# Mutating a minibinder against Cas2

The target was the bacterial CRISPR-associated endoribonuclease Cas2.

Target sequence: MWLFVFFDLPTKTKRERKKYTQFRRFLLQDGFIMMQFSVYTRICKGDDSVVTHKKRVKEHIPAKGHIRMVSITDLQYSKMETLIGIKSEEEKLEKKQLLLF

Starting minibinder: MSLADVVFESPDKVSSAERIEALFALLESVDEEGREEFLRLVEEARERFPDDEELQRALLIIKSAAEDQ

A model of the two together, with the target as the first chain:
């Protein structure tokens, strides 16, 4: 399972930007990676891991903004299409397979 | 290609999302000695891509985070 967190937090004041940065760093410390701006994801082994990390995210949400959360299967994640943009070299190499036959 | 090279690469080769990701990665590695240089890099990126609204919003957050160190 992969847990996705989507957020749009207010950033007009210095205090709001600090809250944004604090939430972002919590996600990184909790094992999330940045997929794109304000979209974070982490691998979760089984439904227990999903429940645990959802609870941690809920305990760290800021008071204002929009935050959404969803989990998807590993198969659904592996079928994700990148329609525009450039993948990192690590992403490109990870998906390549050499068929030796 | 360095993270700084990614920040200033053309829109034809580097997406807004990848550029923002490179900037956040640079932010995570900046120390007190490199802060002023990083803030100049942030300002140059702000000036280079004025029509990229997603990047402009990210730069405000990154600038604030760097200044709070």

All structures and changes in binding described here came from computation, not measurement.

## Candidate 1: Phe24→Lys

Phe24, on helix 2 of the binder, lay against target Arg24 and was changed to lysine. Predicted binding was reduced, and the starting design remained the current lead. The candidate could not be placed reliably on the target. An aromatic ring can lie favorably along an arginine, whereas lysine probably gave up that packing and brought a repelling positive charge.

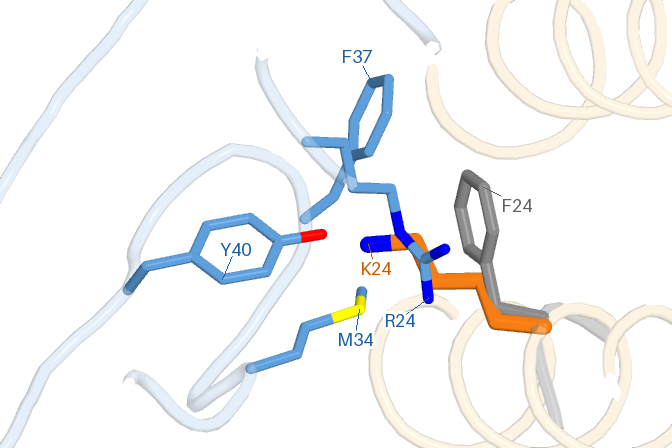
Phe24→Lys laid onto the earlier pose, with the old side chain gray, the new one orange, and target Arg24, Met34, Phe37 and Tyr40 blue. Only one of the repeated predictions is pictured each time, with dashes for its possible hydrogen bonds; the discussion ignores those that don't recur across predictions.

## Candidate 2: Phe24→Tyr

The same phenylalanine beside target Arg24 became tyrosine, which adds a hydroxyl to the ring. This improved predicted binding, and the candidate became the current lead. Tyr24 still rested against Arg24, and binder Arg57 gained a hydrogen bond to target Thr11. Tyrosine may have preserved the aromatic packing while offering a polar edge better suited to a charged neighbor.

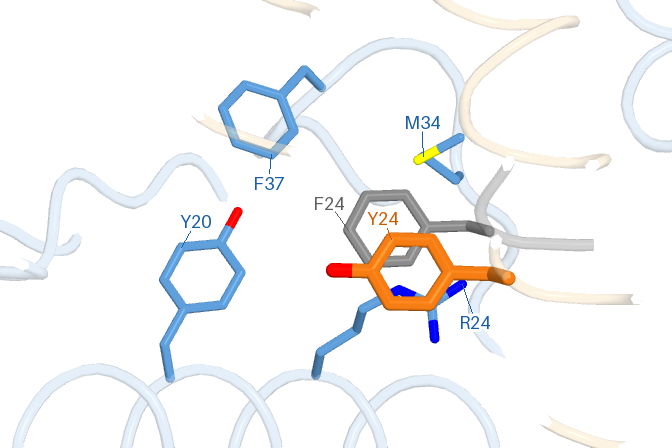
Phe24→Tyr with target Tyr20, Arg24, Met34 and Phe37.

## Candidate 3: Asp68→Asn

Binder Asp68, on helix 4, only grazed target Lys18 and was replaced by its neutral counterpart, asparagine. Predicted binding was greatly reduced, so the mutation was dropped. No dependable binding arrangement emerged. Losing a negative charge near target lysines, with no added packing in return, may have mattered, although so faint a contact did not explain the size of the loss.

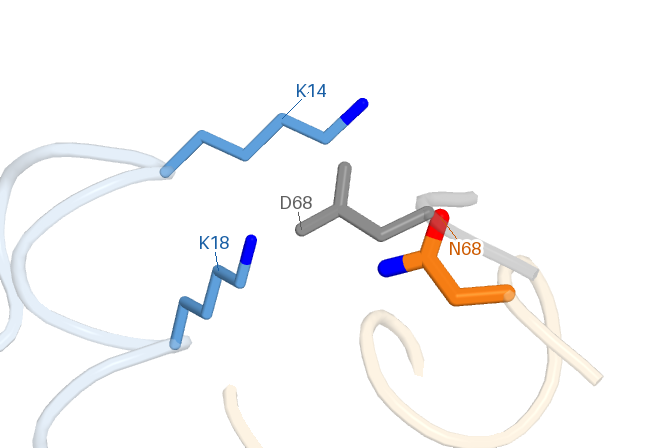
Asp68→Asn with target Lys14 and Lys18.

## Candidate 4: Gln69→His

Histidine replaced the binder's last residue, Gln69, which brushed target Arg25. The result was reduced predicted binding, and glutamine stayed. His69 made no consistent contact with the target. The flexible glutamine may have reached Arg25 more easily, but that marginal contact was thin evidence for a cause.

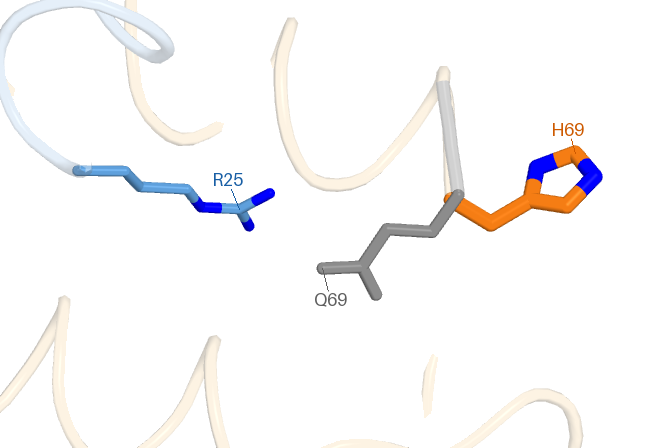
Gln69→His with target Arg25.

## Candidate 5: Glu54→Trp

Glu54, on binder helix 4, leaned against target Phe37 and hydrogen-bonded to its backbone. Substituting tryptophan sharply reduced predicted binding, and the current lead was kept. The candidate's position on the target was uncertain. Tryptophan cannot accept a hydrogen bond as a carboxylate does, and its bulk probably crowded the loop carrying Phe37.

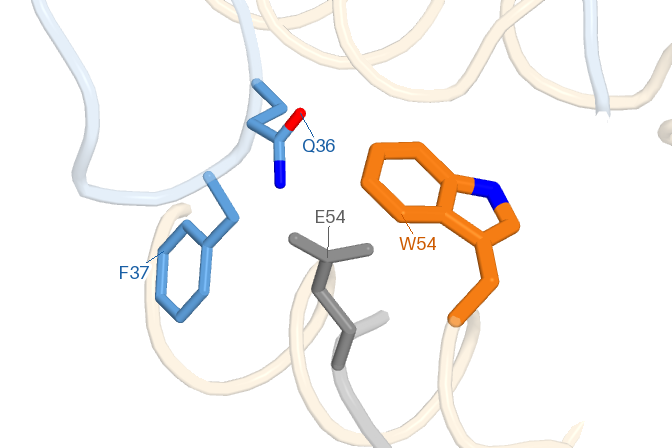
Glu54→Trp laid onto the earlier pose, with target Gln36 and Phe37.

## Candidate 6: Tyr24→Trp

Binder Tyr24, which sat against target Arg24, was enlarged to tryptophan. Predicted binding was reduced, so tyrosine was retained. Trp24 kept the Arg24 contact and also reached target Thr21. Touching more of the target was therefore no guarantee of a better design. The contacts did not explain the loss, though the larger ring may have fitted less comfortably.

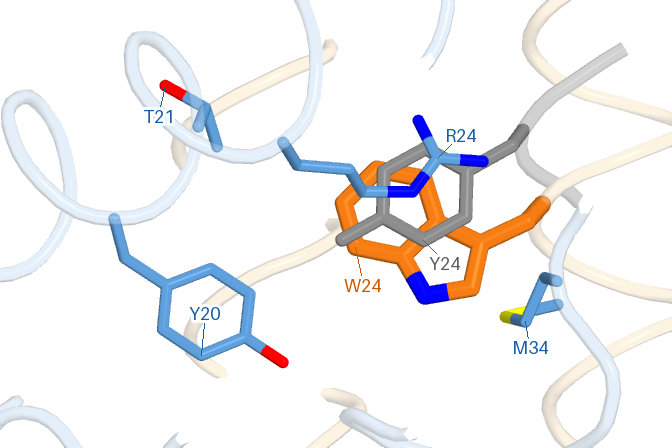
Tyr24→Trp with target Tyr20, Thr21, Arg24 and Met34.

## Candidate 7: Tyr24→Trp, Leu60→Val and Ile61→Val

Tryptophan at binder position 24 was combined with valines at 60 and 61 on helix 4. Tyr24 had contacted target Arg24, Leu60 had met target Arg17, and Ile61 had nestled among target Thr11, Arg17, Tyr20 and Phe37. Together the mutations greatly reduced predicted binding, and none was kept. No reliable complex was obtained. Trp24 alone had cost less, suggesting that one or both valines added to the damage.

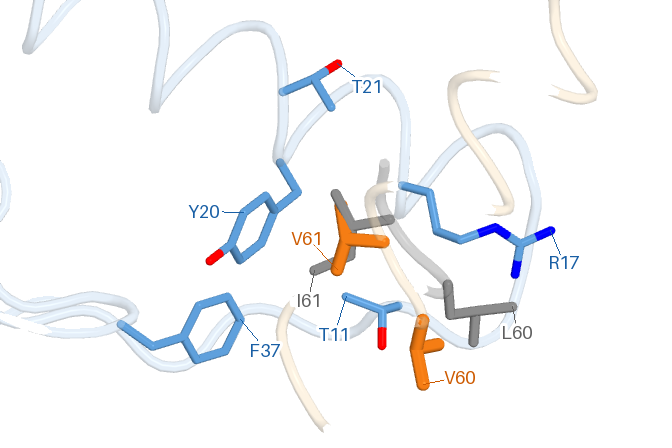
Ile61→Val and Leu60→Val with target Thr11, Arg17, Tyr20, Thr21 and Phe37.

## Candidate 8: Glu28→Arg, Glu54→Ser and Glu67→Arg

Arginines replaced binder Glu28, which formed a salt bridge with target Arg25, and Glu67, which had no regular partner. Serine replaced Glu54 beside target Phe37. Predicted binding fell far below that of the current lead, and the candidate, which lacked a well-defined placement, was set aside. The added positive charge probably opposed the target's arginine- and lysine-rich helix, but the individual effects could not be separated.

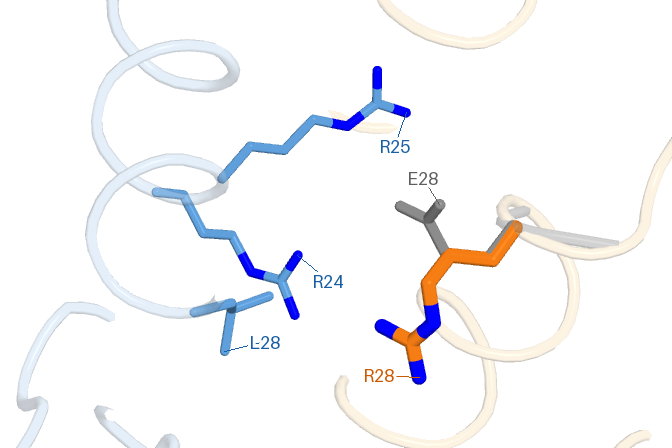
Glu28→Arg laid onto the earlier pose, with target Arg24, Arg25 and Leu28.

## Candidate 9: Ile61→Val

Binder Ile61, surrounded by target Thr11, Arg17, Tyr20 and Phe37, was shortened to valine on its own. This reduced predicted binding, and isoleucine stayed. The binder no longer settled convincingly on the target. Valine keeps isoleucine's branching but is one carbon smaller, so it likely left this patch incompletely filled.

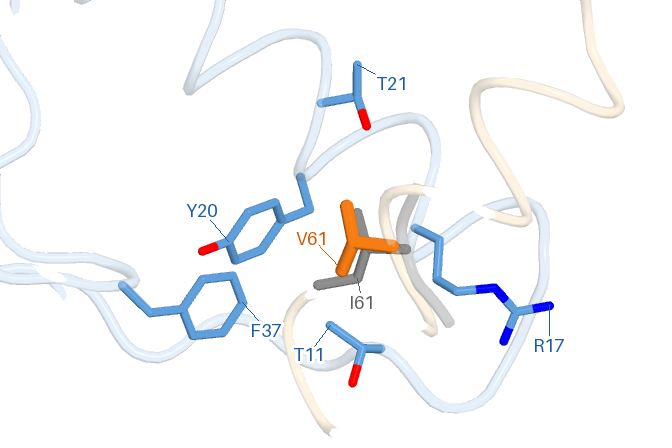
Ile61→Val with target Thr11, Arg17, Tyr20, Thr21 and Phe37.

## Candidate 10: Ala25→Gln, Ser64→Glu and Asp68→Trp

Binder Ala25, which had no lasting target contact, became glutamine. Ser64, which touched and hydrogen-bonded to target Arg17, became glutamate, and Asp68, at the fringe of target Lys18, became tryptophan. Predicted binding improved, and all three mutations entered the current lead.

The binder shifted on the target. Glu64 lay along target Lys14 and Arg17, forming a salt bridge with the latter. Trp68 covered target Lys18 and Thr21, while Gln25 skimmed target Met34, Ser88 and Glu89. Binder Glu21 gained contact with target Gln36 and Phe37, including a hydrogen bond to the Phe37 backbone. Meanwhile, binder Glu54 lost its packing against Phe37, and Arg57 lost its salt bridge to target Asp8 and its hydrogen bond to the backbone of target Leu9. The new interactions apparently outweighed those lost, though no single mutation could be credited.

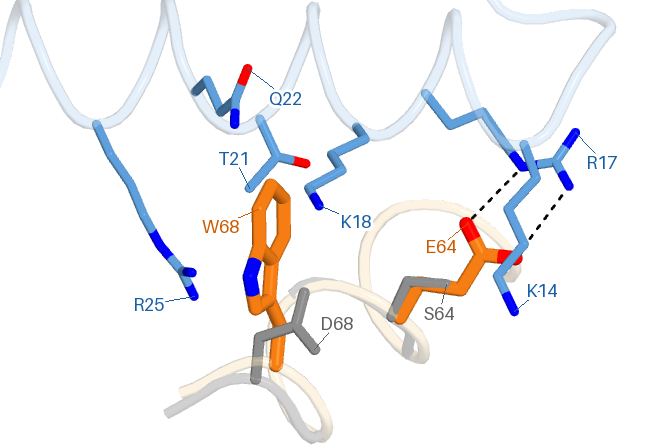
Asp68→Trp and Ser64→Glu, with the old binder laid onto the new pose beside target Lys14, Arg17, Lys18, Thr21, Gln22 and Arg25.

## Candidate 11: Ala17→Leu, Glu54→Leu and Glu64→Gln

Leucines replaced binder Ala17 and Glu54, both in light contact with target Phe37. Glutamine replaced Glu64, the neighbor of target Lys14 and charge partner of Arg17. A large reduction in predicted binding followed, and the set was discarded. The modelled complex was unreliable. Neutralizing Glu64 would remove its salt bridge, but crowding by the leucines near Phe37 was also plausible.

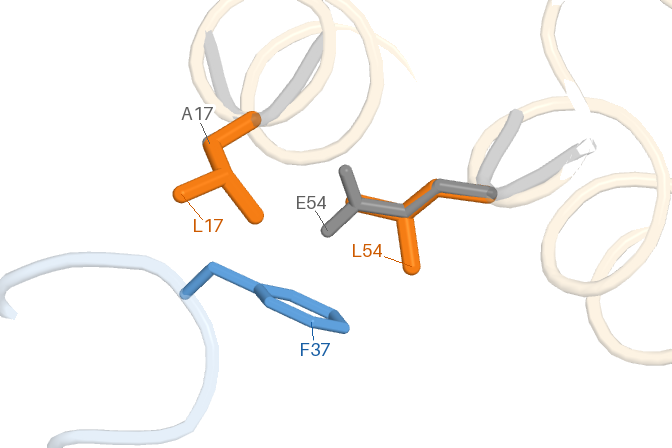
Glu54→Leu and Ala17→Leu laid onto the earlier pose, with target Phe37.

## Candidate 12: Glu28→Asp

Since the shift, binder Glu28 had rested against target Arg24 and Leu28, with a salt bridge to Arg24. Shortening it to aspartate improved predicted binding, making this candidate the current lead. Asp28 kept the salt bridge but lost the packing and sat near the like charge of target Glu90. These contacts did not account for the gain, although a shorter side chain may give up less freedom when held in a salt bridge.

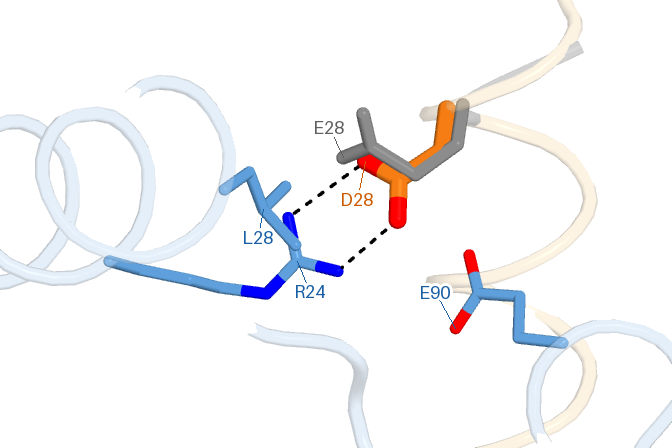
Glu28→Asp with target Arg24, Leu28 and Glu90.

## Candidate 13: Asp5→Glu, Ala17→Lys and Leu60→Val

Binder Asp5 and Ala17, neither consistently touching the target, became glutamate and lysine. Leu60, against target Arg17, became valine. Predicted binding was strongly reduced, leaving the current lead in place. No trustworthy arrangement was found. The new lysine may have brought unwelcome bulk or charge to the edge of the interface, but this combination could not establish that.

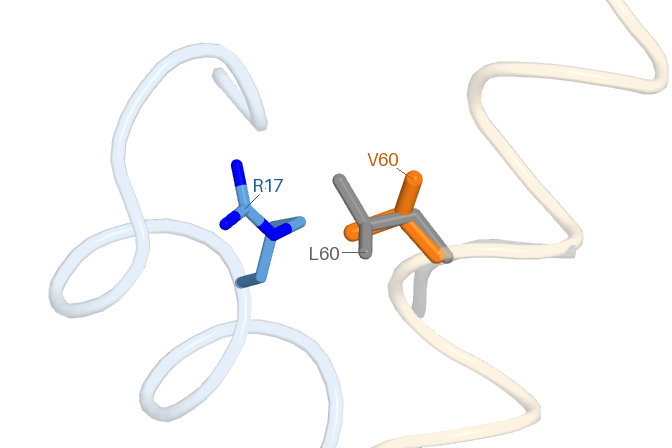
Leu60→Val laid onto the earlier pose, with target Arg17.

## Candidate 14: Leu60→Phe

Phenylalanine took the place of binder Leu60 alongside target Arg17. The mutation greatly reduced predicted binding and was not carried forward. Where the binder sat became unclear. Although aromatic rings often pair well with arginine, this one was probably too large or rigid for the available space.

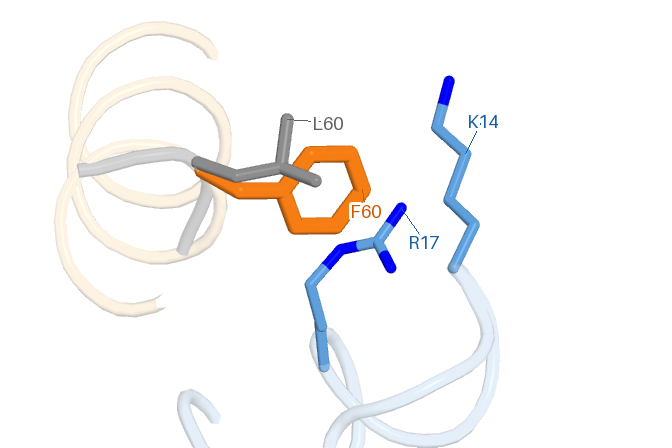
Leu60→Phe laid onto the earlier pose, with target Lys14 and Arg17.

## Candidate 15: Ile61→Val

Valine again replaced binder Ile61, which now contacted target Thr11, Arg17 and Tyr20. This time the reduction in predicted binding was large, and Ile61 was retained. The candidate had no secure placement. The shifted interface seemed to depend even more on isoleucine filling this spot.

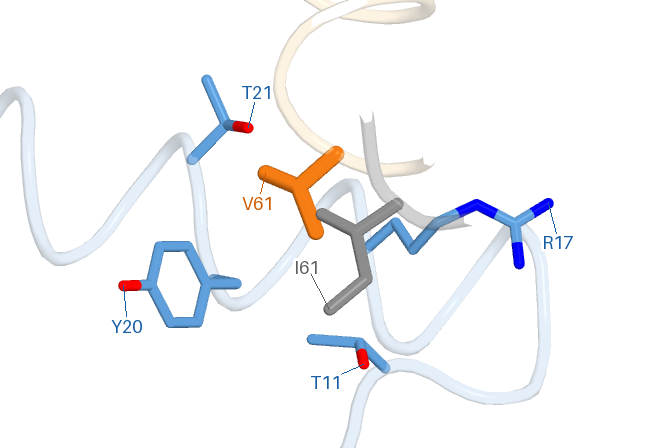
Ile61→Val with target Thr11, Arg17, Tyr20 and Thr21.

## Candidate 16: Leu60→Val

Binder Leu60, next to target Arg17, was changed to valine alone. Predicted binding was essentially unchanged, and the current lead kept leucine. Val60 still met Arg17. Binder Gln69 gained contact with target Arg25, Asp28 was no longer close to target Glu90, and Arg57 lost its packing against target Thr11. A smaller aliphatic residue apparently sufficed here, which suggested that the loss in candidate 13 involved its other mutations.

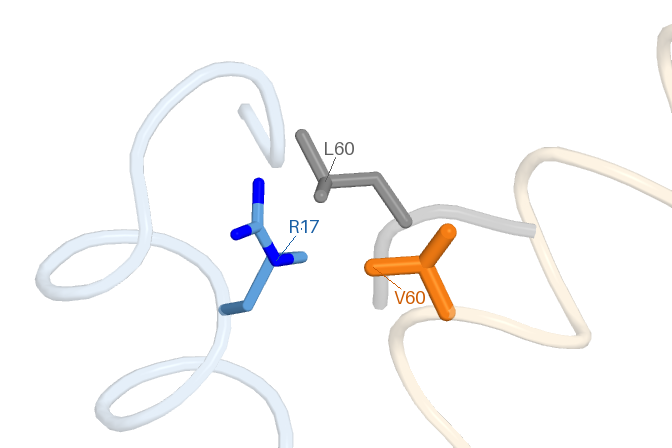
Leu60→Val with target Arg17.

## Candidate 17: Tyr24→Val

Binder Tyr24, by now in contact with target Arg24, Met34 and Phe37, was exchanged for valine. Predicted binding dropped steeply, so tyrosine stayed. The complex could not be modelled with confidence. Valine is hydrophobic, but it probably lacked the reach and flat face needed to span those residues.

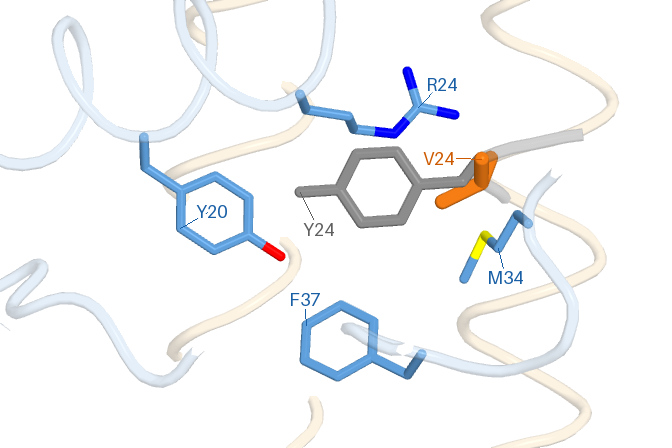
Tyr24→Val with target Tyr20, Arg24, Met34 and Phe37.

## Candidate 18: Glu64→Asp

Binder Glu64, which ran along target Lys14 and formed a salt bridge with Arg17, was shortened to aspartate. Predicted binding was greatly reduced, and glutamate was kept. The binder shifted, leaving Asp64 in only glancing contact with Arg17 and separating binder Asp28 from target Glu90. Since the charge was the same, the loss likely reflected insufficient reach.

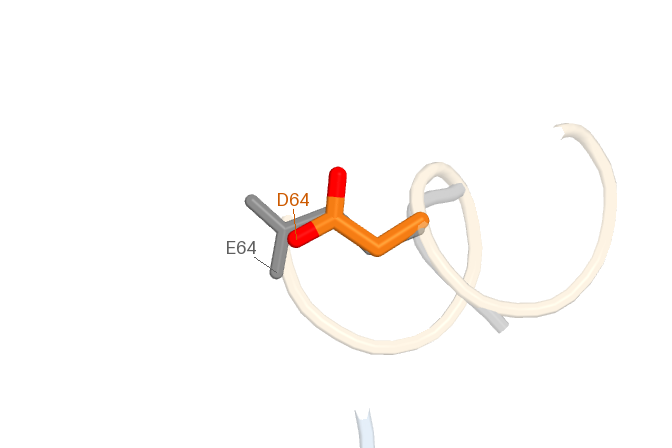
Glu64→Asp, with the old binder laid onto the new pose and no target residue near enough to draw.

## The final design

Candidate 12 was the best overall, with predicted binding greatly improved over the start. It carried Phe24→Tyr, Ala25→Gln, Glu28→Asp, Ser64→Glu and Asp68→Trp.

Final sequence: MSLADVVFESPDKVSSAERIEALYQLLDSVDEEGREEFLRLVEEARERFPDDEELQRALLIIKEAAEWQ

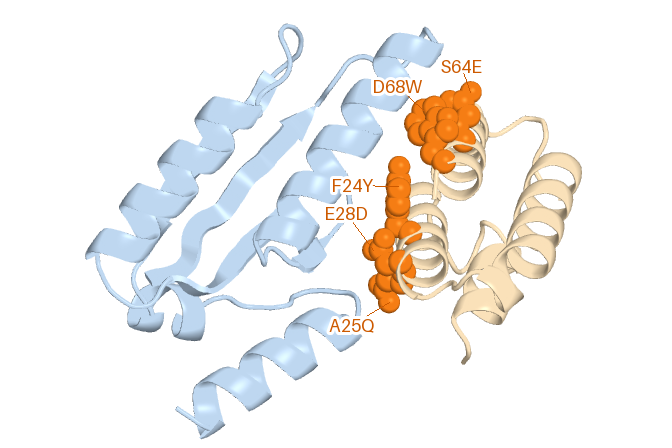
The whole final complex, with the target pale blue, the binder pale orange and side chains that differ from the start as orange spheres.

## What Cas2 wanted from a binder

The predictions favored two helices combining closely fitted packing with acidic partners for target arginines. On binder helix 2, position 24 did best with a single aromatic ring, preferably tyrosine, against target Arg24, Met34 and Phe37. At position 28, aspartate was the preferred partner for Arg24. Binder Ile20 and Glu21 also engaged target Phe37, though neither was varied.

On helix 4, the predictions favored isoleucine at 61 against target Thr11, Arg17 and Tyr20, and a modest aliphatic residue, leucine or valine, at 60. Position 64 did better with glutamate's reach toward target Arg17, so the same shortening that helped at 28 hurt here. Binder Trp68 covered target Arg17, Lys18 and Thr21, but its contribution was never isolated. Binder Arg57 and Ala65, both left unvaried, met target Thr11 and Thr21 respectively, and the Ala65 backbone hydrogen-bonded to target Arg25.

The predictions argued against lysine, valine or tryptophan at 24, bulky rings at 54 or 60, trimming Ile61 or Glu64, asparagine at 68 and histidine at 69. Combinations that added lysine or arginine also fared poorly, as might be expected against this positively charged surface.